# Mutants of a minibinder against pterocarpan synthase 1

The target is pterocarpan synthase 1 from Glycine max.

Target sequence: TYYSSLTPTLLGFREEQFTHLHFFFHDVVTGPKPSMVFIAEPNGKAKDALPFGTVVAMDDPLTVGPEQDSKLVGKAQGIYTSISQEEMGLMMVMTMAFTDGDFNGSTISVLGRNMIMSEPVREMAIVGGTGAFRFARGYAQARFYSVDFTKGDAIVEYDVFVNHY

Starting binder sequence: MSLEEELEELGRRLARILEEMQKKFEKLDEAREPDVKLMEEIRELGKEFRKNYEKYKEVAAKLGKPARRFIFALAAVYYVERALR

Computed backbone of the complex, before any changes:
Amino acid sequence: TYYSSLTPTLLGFREEQFTHLHFFFHDVVTGPKPSMVFIAEPNGKAKDALPFGTVVAMDDPLTVGPEQDSKLVGKAQGIYTSISQEEMGLMMVMTMAFTDGDFNGSTISVLGRNMIMSEPVREMAIVGGTGAFRFARGYAQARFYSVDFTKGDAIVEYDVFVNHY
Amino acid sequence: MSLEEELEELGRRLARILEEMQKKFEKLDEAREPDVKLMEEIRELGKEFRKNYEKYKEVAAKLGKPARRFIFALAAVYYVERALR
Repeated sequence: TYYSSLTPTLLGFREEQFTHLHFFFHDVVTGPKPSMVFIAEPNGKAKDALPFGTVVAMDDPLTVGPEQDSKLVGKAQGIYTSISQEEMGLMMVMTMAFTDGDFNGSTISVLGRNMIMSEPVREMAIVGGTGAFRFARGYAQARFYSVDFTKGDAIVEYDVFVNHY
Repeated sequence: MSLEEELEELGRRLARILEEMQKKFEKLDEAREPDVKLMEEIRELGKEFRKNYEKYKEVAAKLGKPARRFIFALAAVYYVERALR
């Protein structure tokens, strides 16, 4: 047989934990070392910088503070795509992989609608994770910390609330 | 003037417009109530930006260079245009 029943005890589950993570996400669009690359750029009807159907791959640093040289705690790796024909809005599909502290080597997986212009706080689902975050569920809240019009870079403040074992 | 010189001039013009847009957007963001006058000013700067940006993209293409993207400036212009409807 290709399956068997398990219990939480066999999986080594501890008591349920609730963790709040706070960090800054850096989307570096211009310059010599951008953290993202356009992988699909369809000719949409929108005049926005991210036409409907645009797909971007990212490997964005996550840091303790908003400063450029702040301590690195992980990377957000994945894609985001422009999914609204009516406004500039994104779908985020990414893993946040931590490289610091108690969660070094663990990841959380984020899937969510990110309406960056119309919603000051964007809430996205935590749909799973690895390592310390196995079976994780929760939500992430994203808000712009700063946007640099000239450089085209953005810093996004994240509050992540995750339930794990 | 050469294409390279034209690209540099357009780049400087875009930078000046972007600096002004950012100042106004920061004031708009700090306001407790919607500031329609600031929104209108940003919208007008956005029109000037787009006009020059189209020329910038054309010149960059002739030089075989990728055009810079100004995602957040354009997003801000789009935001105020919708808010003023």

All structures and binding effects described here are computed predictions, not laboratory measurements.

## 1. Arg68Gln/Ala73Ile/Tyr78Arg

In the starting binder, Arg68 hydrogen-bonds to the backbone of target Thr150, Ala73 touches target Phe149, and Tyr78 contacts target Glu86 and Glu87. When Arg68Gln/Ala73Ile/Tyr78Arg is introduced, predicted binding is weakened, and the start remains the running best. The mutant cannot be placed reliably on the target, so contacts cannot show which mutation is responsible.

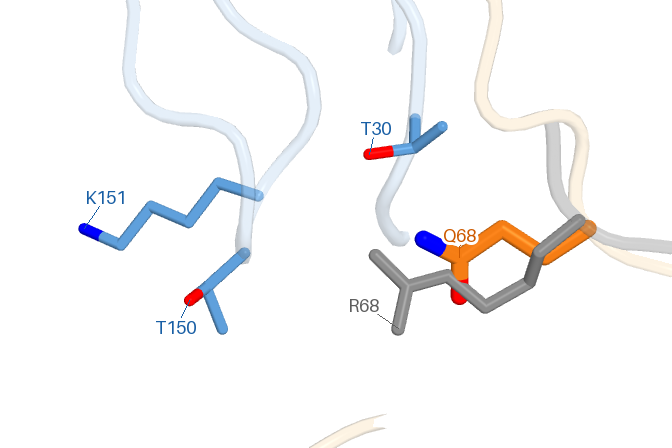
Arg68Gln, with the old side chain in gray, the new one in orange, and target Thr30, Thr150 and Lys151 in blue. The close-ups each come from a single predicted structure, whose polar contacts are dashed; the text counts only contacts that most of the models share.

## 2. Ala75Tyr/Tyr78Arg

On binder helix 3, Ala75 touches target Met88 and Met117, while Tyr78 hydrogen-bonds to the backbone of target Glu86. The predicted effect of Ala75Tyr/Tyr78Arg is to strengthen binding greatly, and both mutations are carried forward. The binder shifts, with Tyr75 reaching target Met117, Phe144 and Phe149, and Arg78 lying against target Met117. The ring plausibly fills hydrophobic space that alanine leaves empty, although this mutant does not separate the mutations.

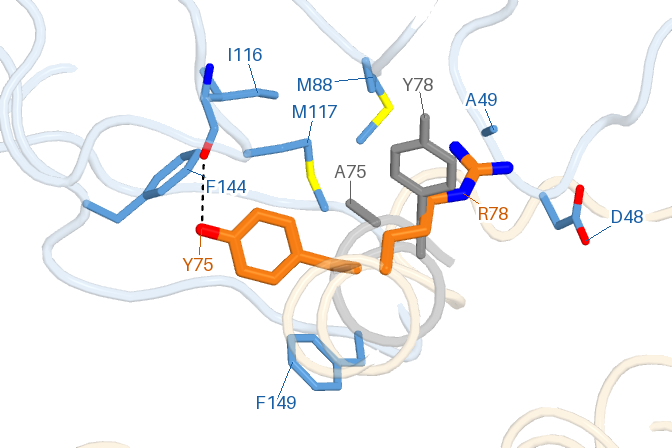
Ala75Tyr/Tyr78Arg with target Met88, Met117, Phe144 and Phe149.

## 3. Tyr75Ala

Tyr75Ala removes the binder ring that meets target Met117, Phe144 and Phe149. Incorporating it is predicted to reduce affinity, so Tyr75 stays. Alanine touches target Met88 and Met117 but misses the phenylalanines. This single reversion isolates a contribution from tyrosine, probably through greater burial of nonpolar surface.

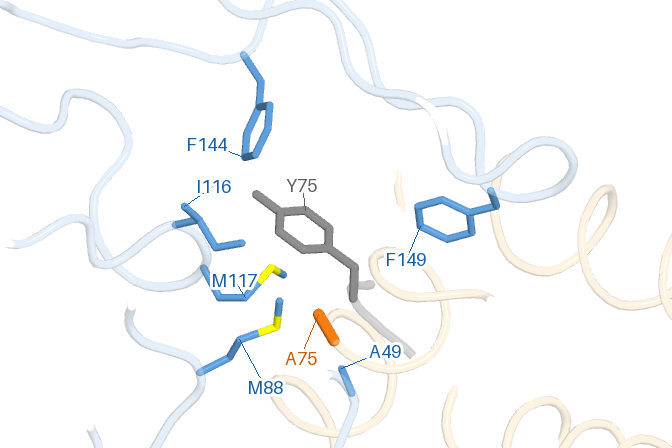
Tyr75Ala with target Met88, Met117, Phe144 and Phe149.

## 4. Leu18Ala/Asp29Met/Arg78Glu

Binder Leu18 rests on target Phe149, Arg78 rests on target Met117, and Asp29 has no persistent contact. The prediction is that Leu18Ala/Asp29Met/Arg78Glu strengthens binding, and it becomes the running best. Ala18 and Glu78 keep the same partners, and Met29 still has none. The binder shifts again, bringing its Ala15 against target Thr150. These contacts do not clearly explain the gain or single out a mutation.

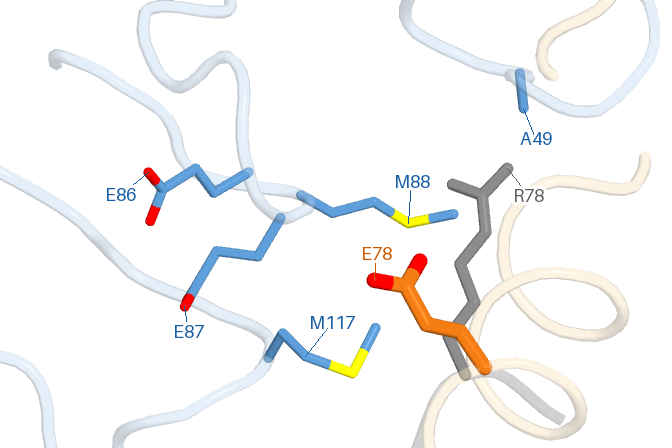
Arg78Glu with target Glu86, Glu87, Met88 and Met117.

## 5. Arg50Glu/Glu54Trp/Leu74Tyr

These binder positions face one target loop, where Arg50 touches target Lys47, Glu54 grazes target Ala46, and Leu74 meets target Ala49. For the Arg50Glu/Glu54Trp/Leu74Tyr mutant, predicted affinity falls, and the running best is unchanged. Glu50 touches target Ala46, Trp54 finds no lasting partner, and Tyr74 spreads across the loop and hydrogen-bonds to its backbone. Tyrosine's added contacts do not ensure a better design, and the cause of the loss is unclear.

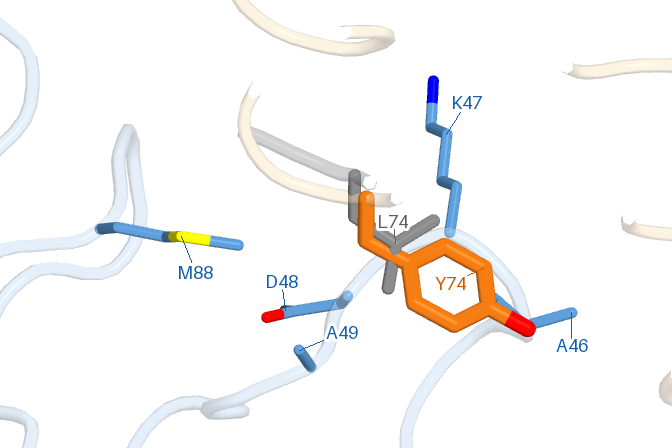
Leu74Tyr with target Ala46, Lys47, Asp48 and Ala49.

## 6. Ala15Glu

Ala15, on binder helix 1, touches target Thr150. Modelled against the target, Ala15Glu gives a gain in affinity and is carried forward. Glu15 keeps that contact, while binder Arg68 regains its hydrogen bond to the target Thr150 backbone and binder Arg69 recovers a salt bridge with target Glu41. The benefit may therefore be indirect, arising from a better-seated binder loop.

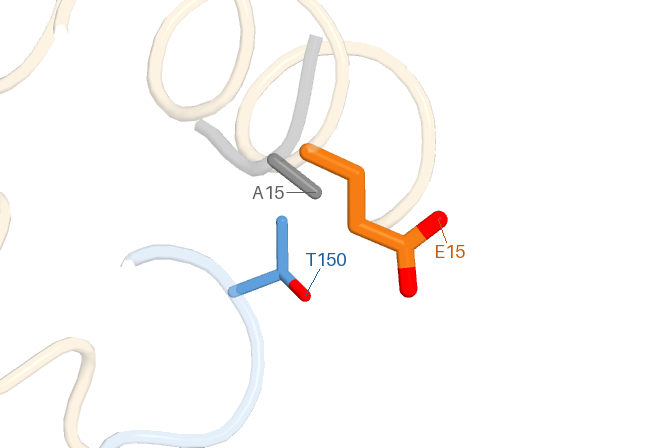
Ala15Glu with target Thr150.

## 7. Gln22Leu

Binder Gln22 hydrogen-bonds to the backbone of target Val147 and Phe149 and lies against the latter. When Gln22Leu is introduced into the running best, predicted binding is greatly weakened, so glutamine stays. No dependable bound arrangement emerges. Leucine cannot replace the amide's hydrogen bonds, which probably anchor helix 1 to the target.

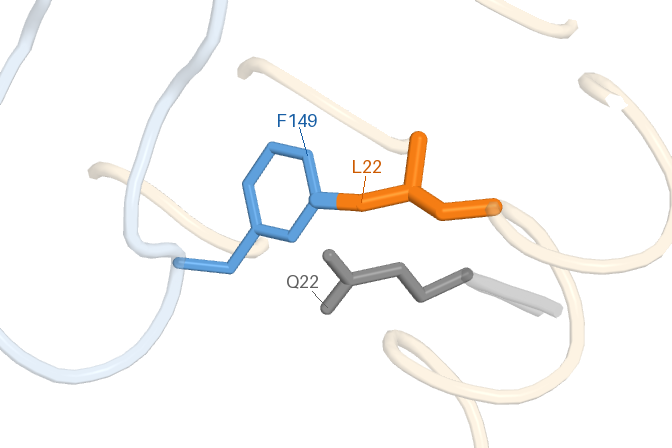
Gln22Leu with target Phe149, the old binder superimposed on the new pose.

## 8. Arg50Phe/Arg68Pro/Tyr75Ala

Binder Arg50 grazes target Asp48, and Arg68 contacts target Thr30 and Thr150. Tyr75 now sits against target Met88, Ile116 and Met117, hydrogen-bonding to the Ile116 backbone. Incorporating Arg50Phe/Arg68Pro/Tyr75Ala is expected to reduce affinity, and the mutant is set aside. Phe50 reaches target Ala46 and Lys47, but Pro68 makes no stable contact and Ala75 loses target Ile116. The result agrees with mutant 3, though losing the Arg68 hydrogen bond may also matter.

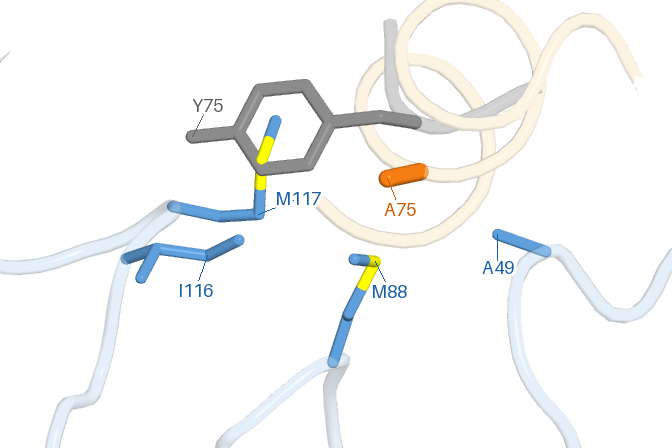
Tyr75Ala with target Ala49, Met88, Ile116 and Met117.

## 9. Phe70Leu/Ile71Arg

Phe70, in the binder loop, touches target Thr150, and Ile71 nestles against target Val29 and Ala49. The prediction is that Phe70Leu/Ile71Arg weakens binding sharply, and neither mutation is kept. The binder's placement becomes uncertain. Forcing a long, charged side chain into a nonpolar contact is a plausible cause, but removing the Phe70 ring could contribute.

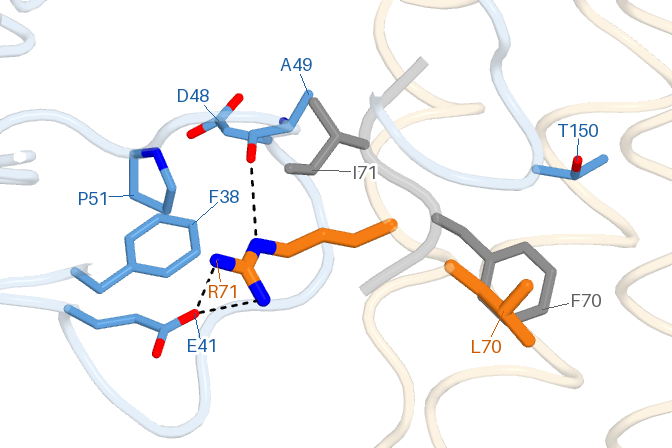
Phe70Leu/Ile71Arg with target Phe38, Glu41, Ala49 and Thr150, the old binder superimposed on the new pose.

## 10. Tyr75Trp/Tyr79Val

Binder Tyr75 engages target Met88, Ile116 and Met117, whereas Tyr79 only brushes target Met117. For Tyr75Trp/Tyr79Val, predicted affinity stays about level, and the running best is retained. Trp75 contacts target Met88, Ile116 and Phe144 and preserves the backbone hydrogen bond, while Val79 remains peripheral. The site appears to accept a larger aromatic ring.

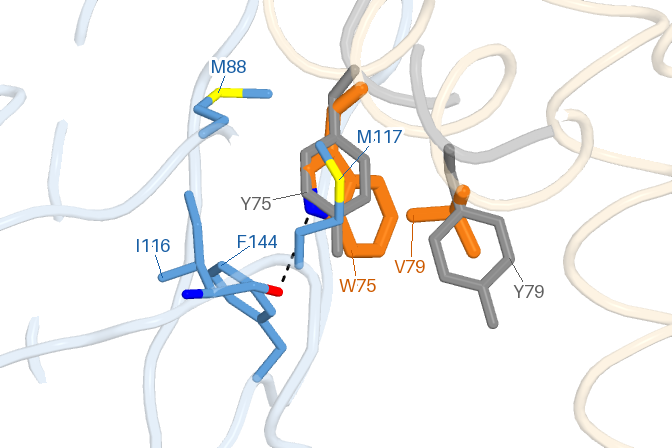
Tyr75Trp/Tyr79Val with target Met88, Ile116, Met117 and Phe144.

## 11. Tyr75Leu/Glu78Leu

Binder Tyr75 and Glu78 both touch target Met88 and Met117, with Glu78 also near the like-charged target Asp48. Modelled against the target, Tyr75Leu/Glu78Leu gives a loss in affinity and is dropped. Leu75 retains only target Met88, and Leu78 scarcely reaches target Met117. Poorer packing may outweigh any relief of charge repulsion, though neither mutation is tested alone.

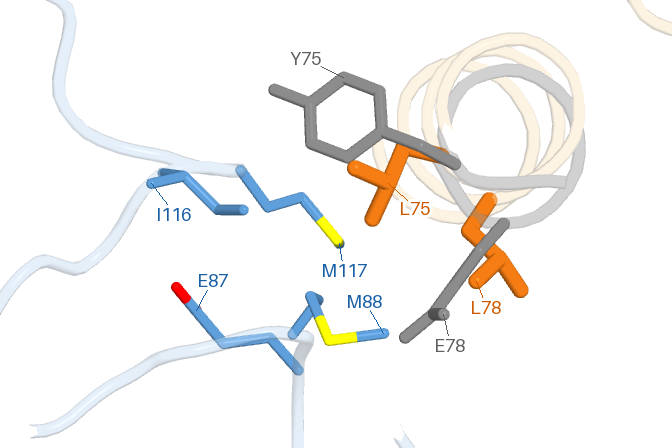
Tyr75Leu/Glu78Leu with target Glu87, Met88, Ile116 and Met117.

## 12. Ala73Tyr/Leu74Tyr/Arg82Asn

Binder Ala73 grazes target Phe149, and Leu74 touches target Ala49. Arg82 hydrogen-bonds to the target Glu86 backbone and forms a salt bridge with target Glu87. When Ala73Tyr/Leu74Tyr/Arg82Asn is introduced, predicted binding is severely weakened, leaving the running best in place. No reliable complex is obtained. Mutant 1 also enlarges position 73 and loses its placement, which suggests crowding there, but asparagine's inability to form the salt bridge is another possible cause.

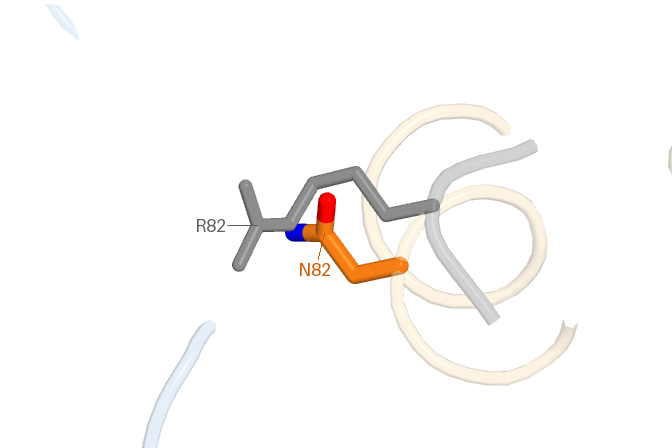
Arg82Asn, with the old binder superimposed on the new pose and no target residue near enough to draw.

## 13. Phe70Tyr/Tyr75Met/Glu78Asp

Binder Phe70 meets target Thr150, while Tyr75 and Glu78 share target Met88 and Met117. The computed effect of Phe70Tyr/Tyr75Met/Glu78Asp is to leave binding roughly as it is, and the mutations are not adopted. Tyr70 keeps target Thr150, and Asp78 keeps target Met117. Met75 covers target Met88, Ile116 and Met117 without a hydrogen bond, suggesting that nonpolar reach matters more here than that bond or an aromatic ring.

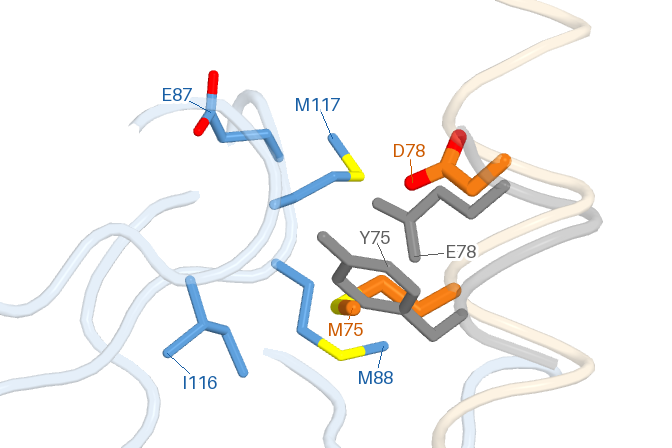
Tyr75Met/Glu78Asp with target Glu87, Met88, Ile116 and Met117.

## 14. Glu78Asp/Arg82Lys

Binder Glu78 lies against target Met88 and Met117, and Arg82 engages target Glu86 and Glu87. Incorporating Glu78Asp/Arg82Lys is predicted to reduce affinity, so the running best stands. Asp78 touches target Met117, and Lys82 keeps the hydrogen bond to target Glu86 but loses target Glu87. Because Asp78 is tolerated in mutant 13, lysine is the likelier cause, perhaps because it lacks arginine's broad guanidinium group for engaging both glutamates.

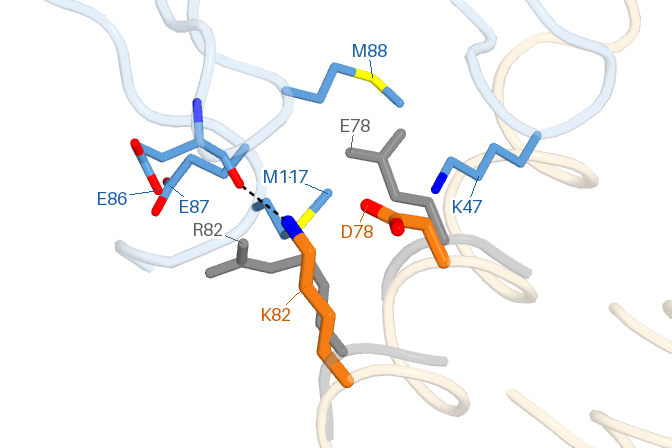
Glu78Asp/Arg82Lys with target Glu86, Glu87, Met88 and Met117.

## The best design and what the target favors

Mutant 6 is the best overall, with predicted binding far stronger than that of the start. It carries Ala15Glu/Leu18Ala/Asp29Met/Ala75Tyr/Tyr78Glu.

Final binder sequence: MSLEEELEELGRRLERIAEEMQKKFEKLMEAREPDVKLMEEIRELGKEFRKNYEKYKEVAAKLGKPARRFIFALYAVEYVERALR

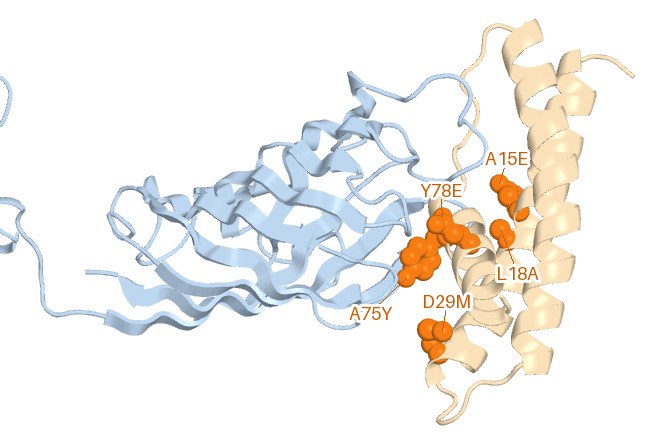
The final complex, with the target in pale blue, the binder in pale orange and side chains that differ from the start as orange spheres.

The predictions favor a hydrophobic center bordered by polar anchors. Binder Ala18, Met21, Phe25, Phe72 and Ala76 surround target Phe149, with Phe72 also reaching the neighboring strands, although only position 18 among these is varied. Position 75 needs a side chain long enough to span target Met88 and Ile116. Tyrosine serves well, and mutants bearing tryptophan or methionine are comparable.

The favored polar residues on the binder are Gln22 for the target backbone at Val147 and Phe149, Glu15 beside target Thr150, and probably Arg82 for target Glu86 and Glu87. Single mutations argue most directly against leucine at 22 and alanine at 75. Less certainly, since the evidence comes from combined mutations, the predictions also disfavor charge at 71, bulk at 73, leucine at 75 and replacement of Arg68 or Arg82.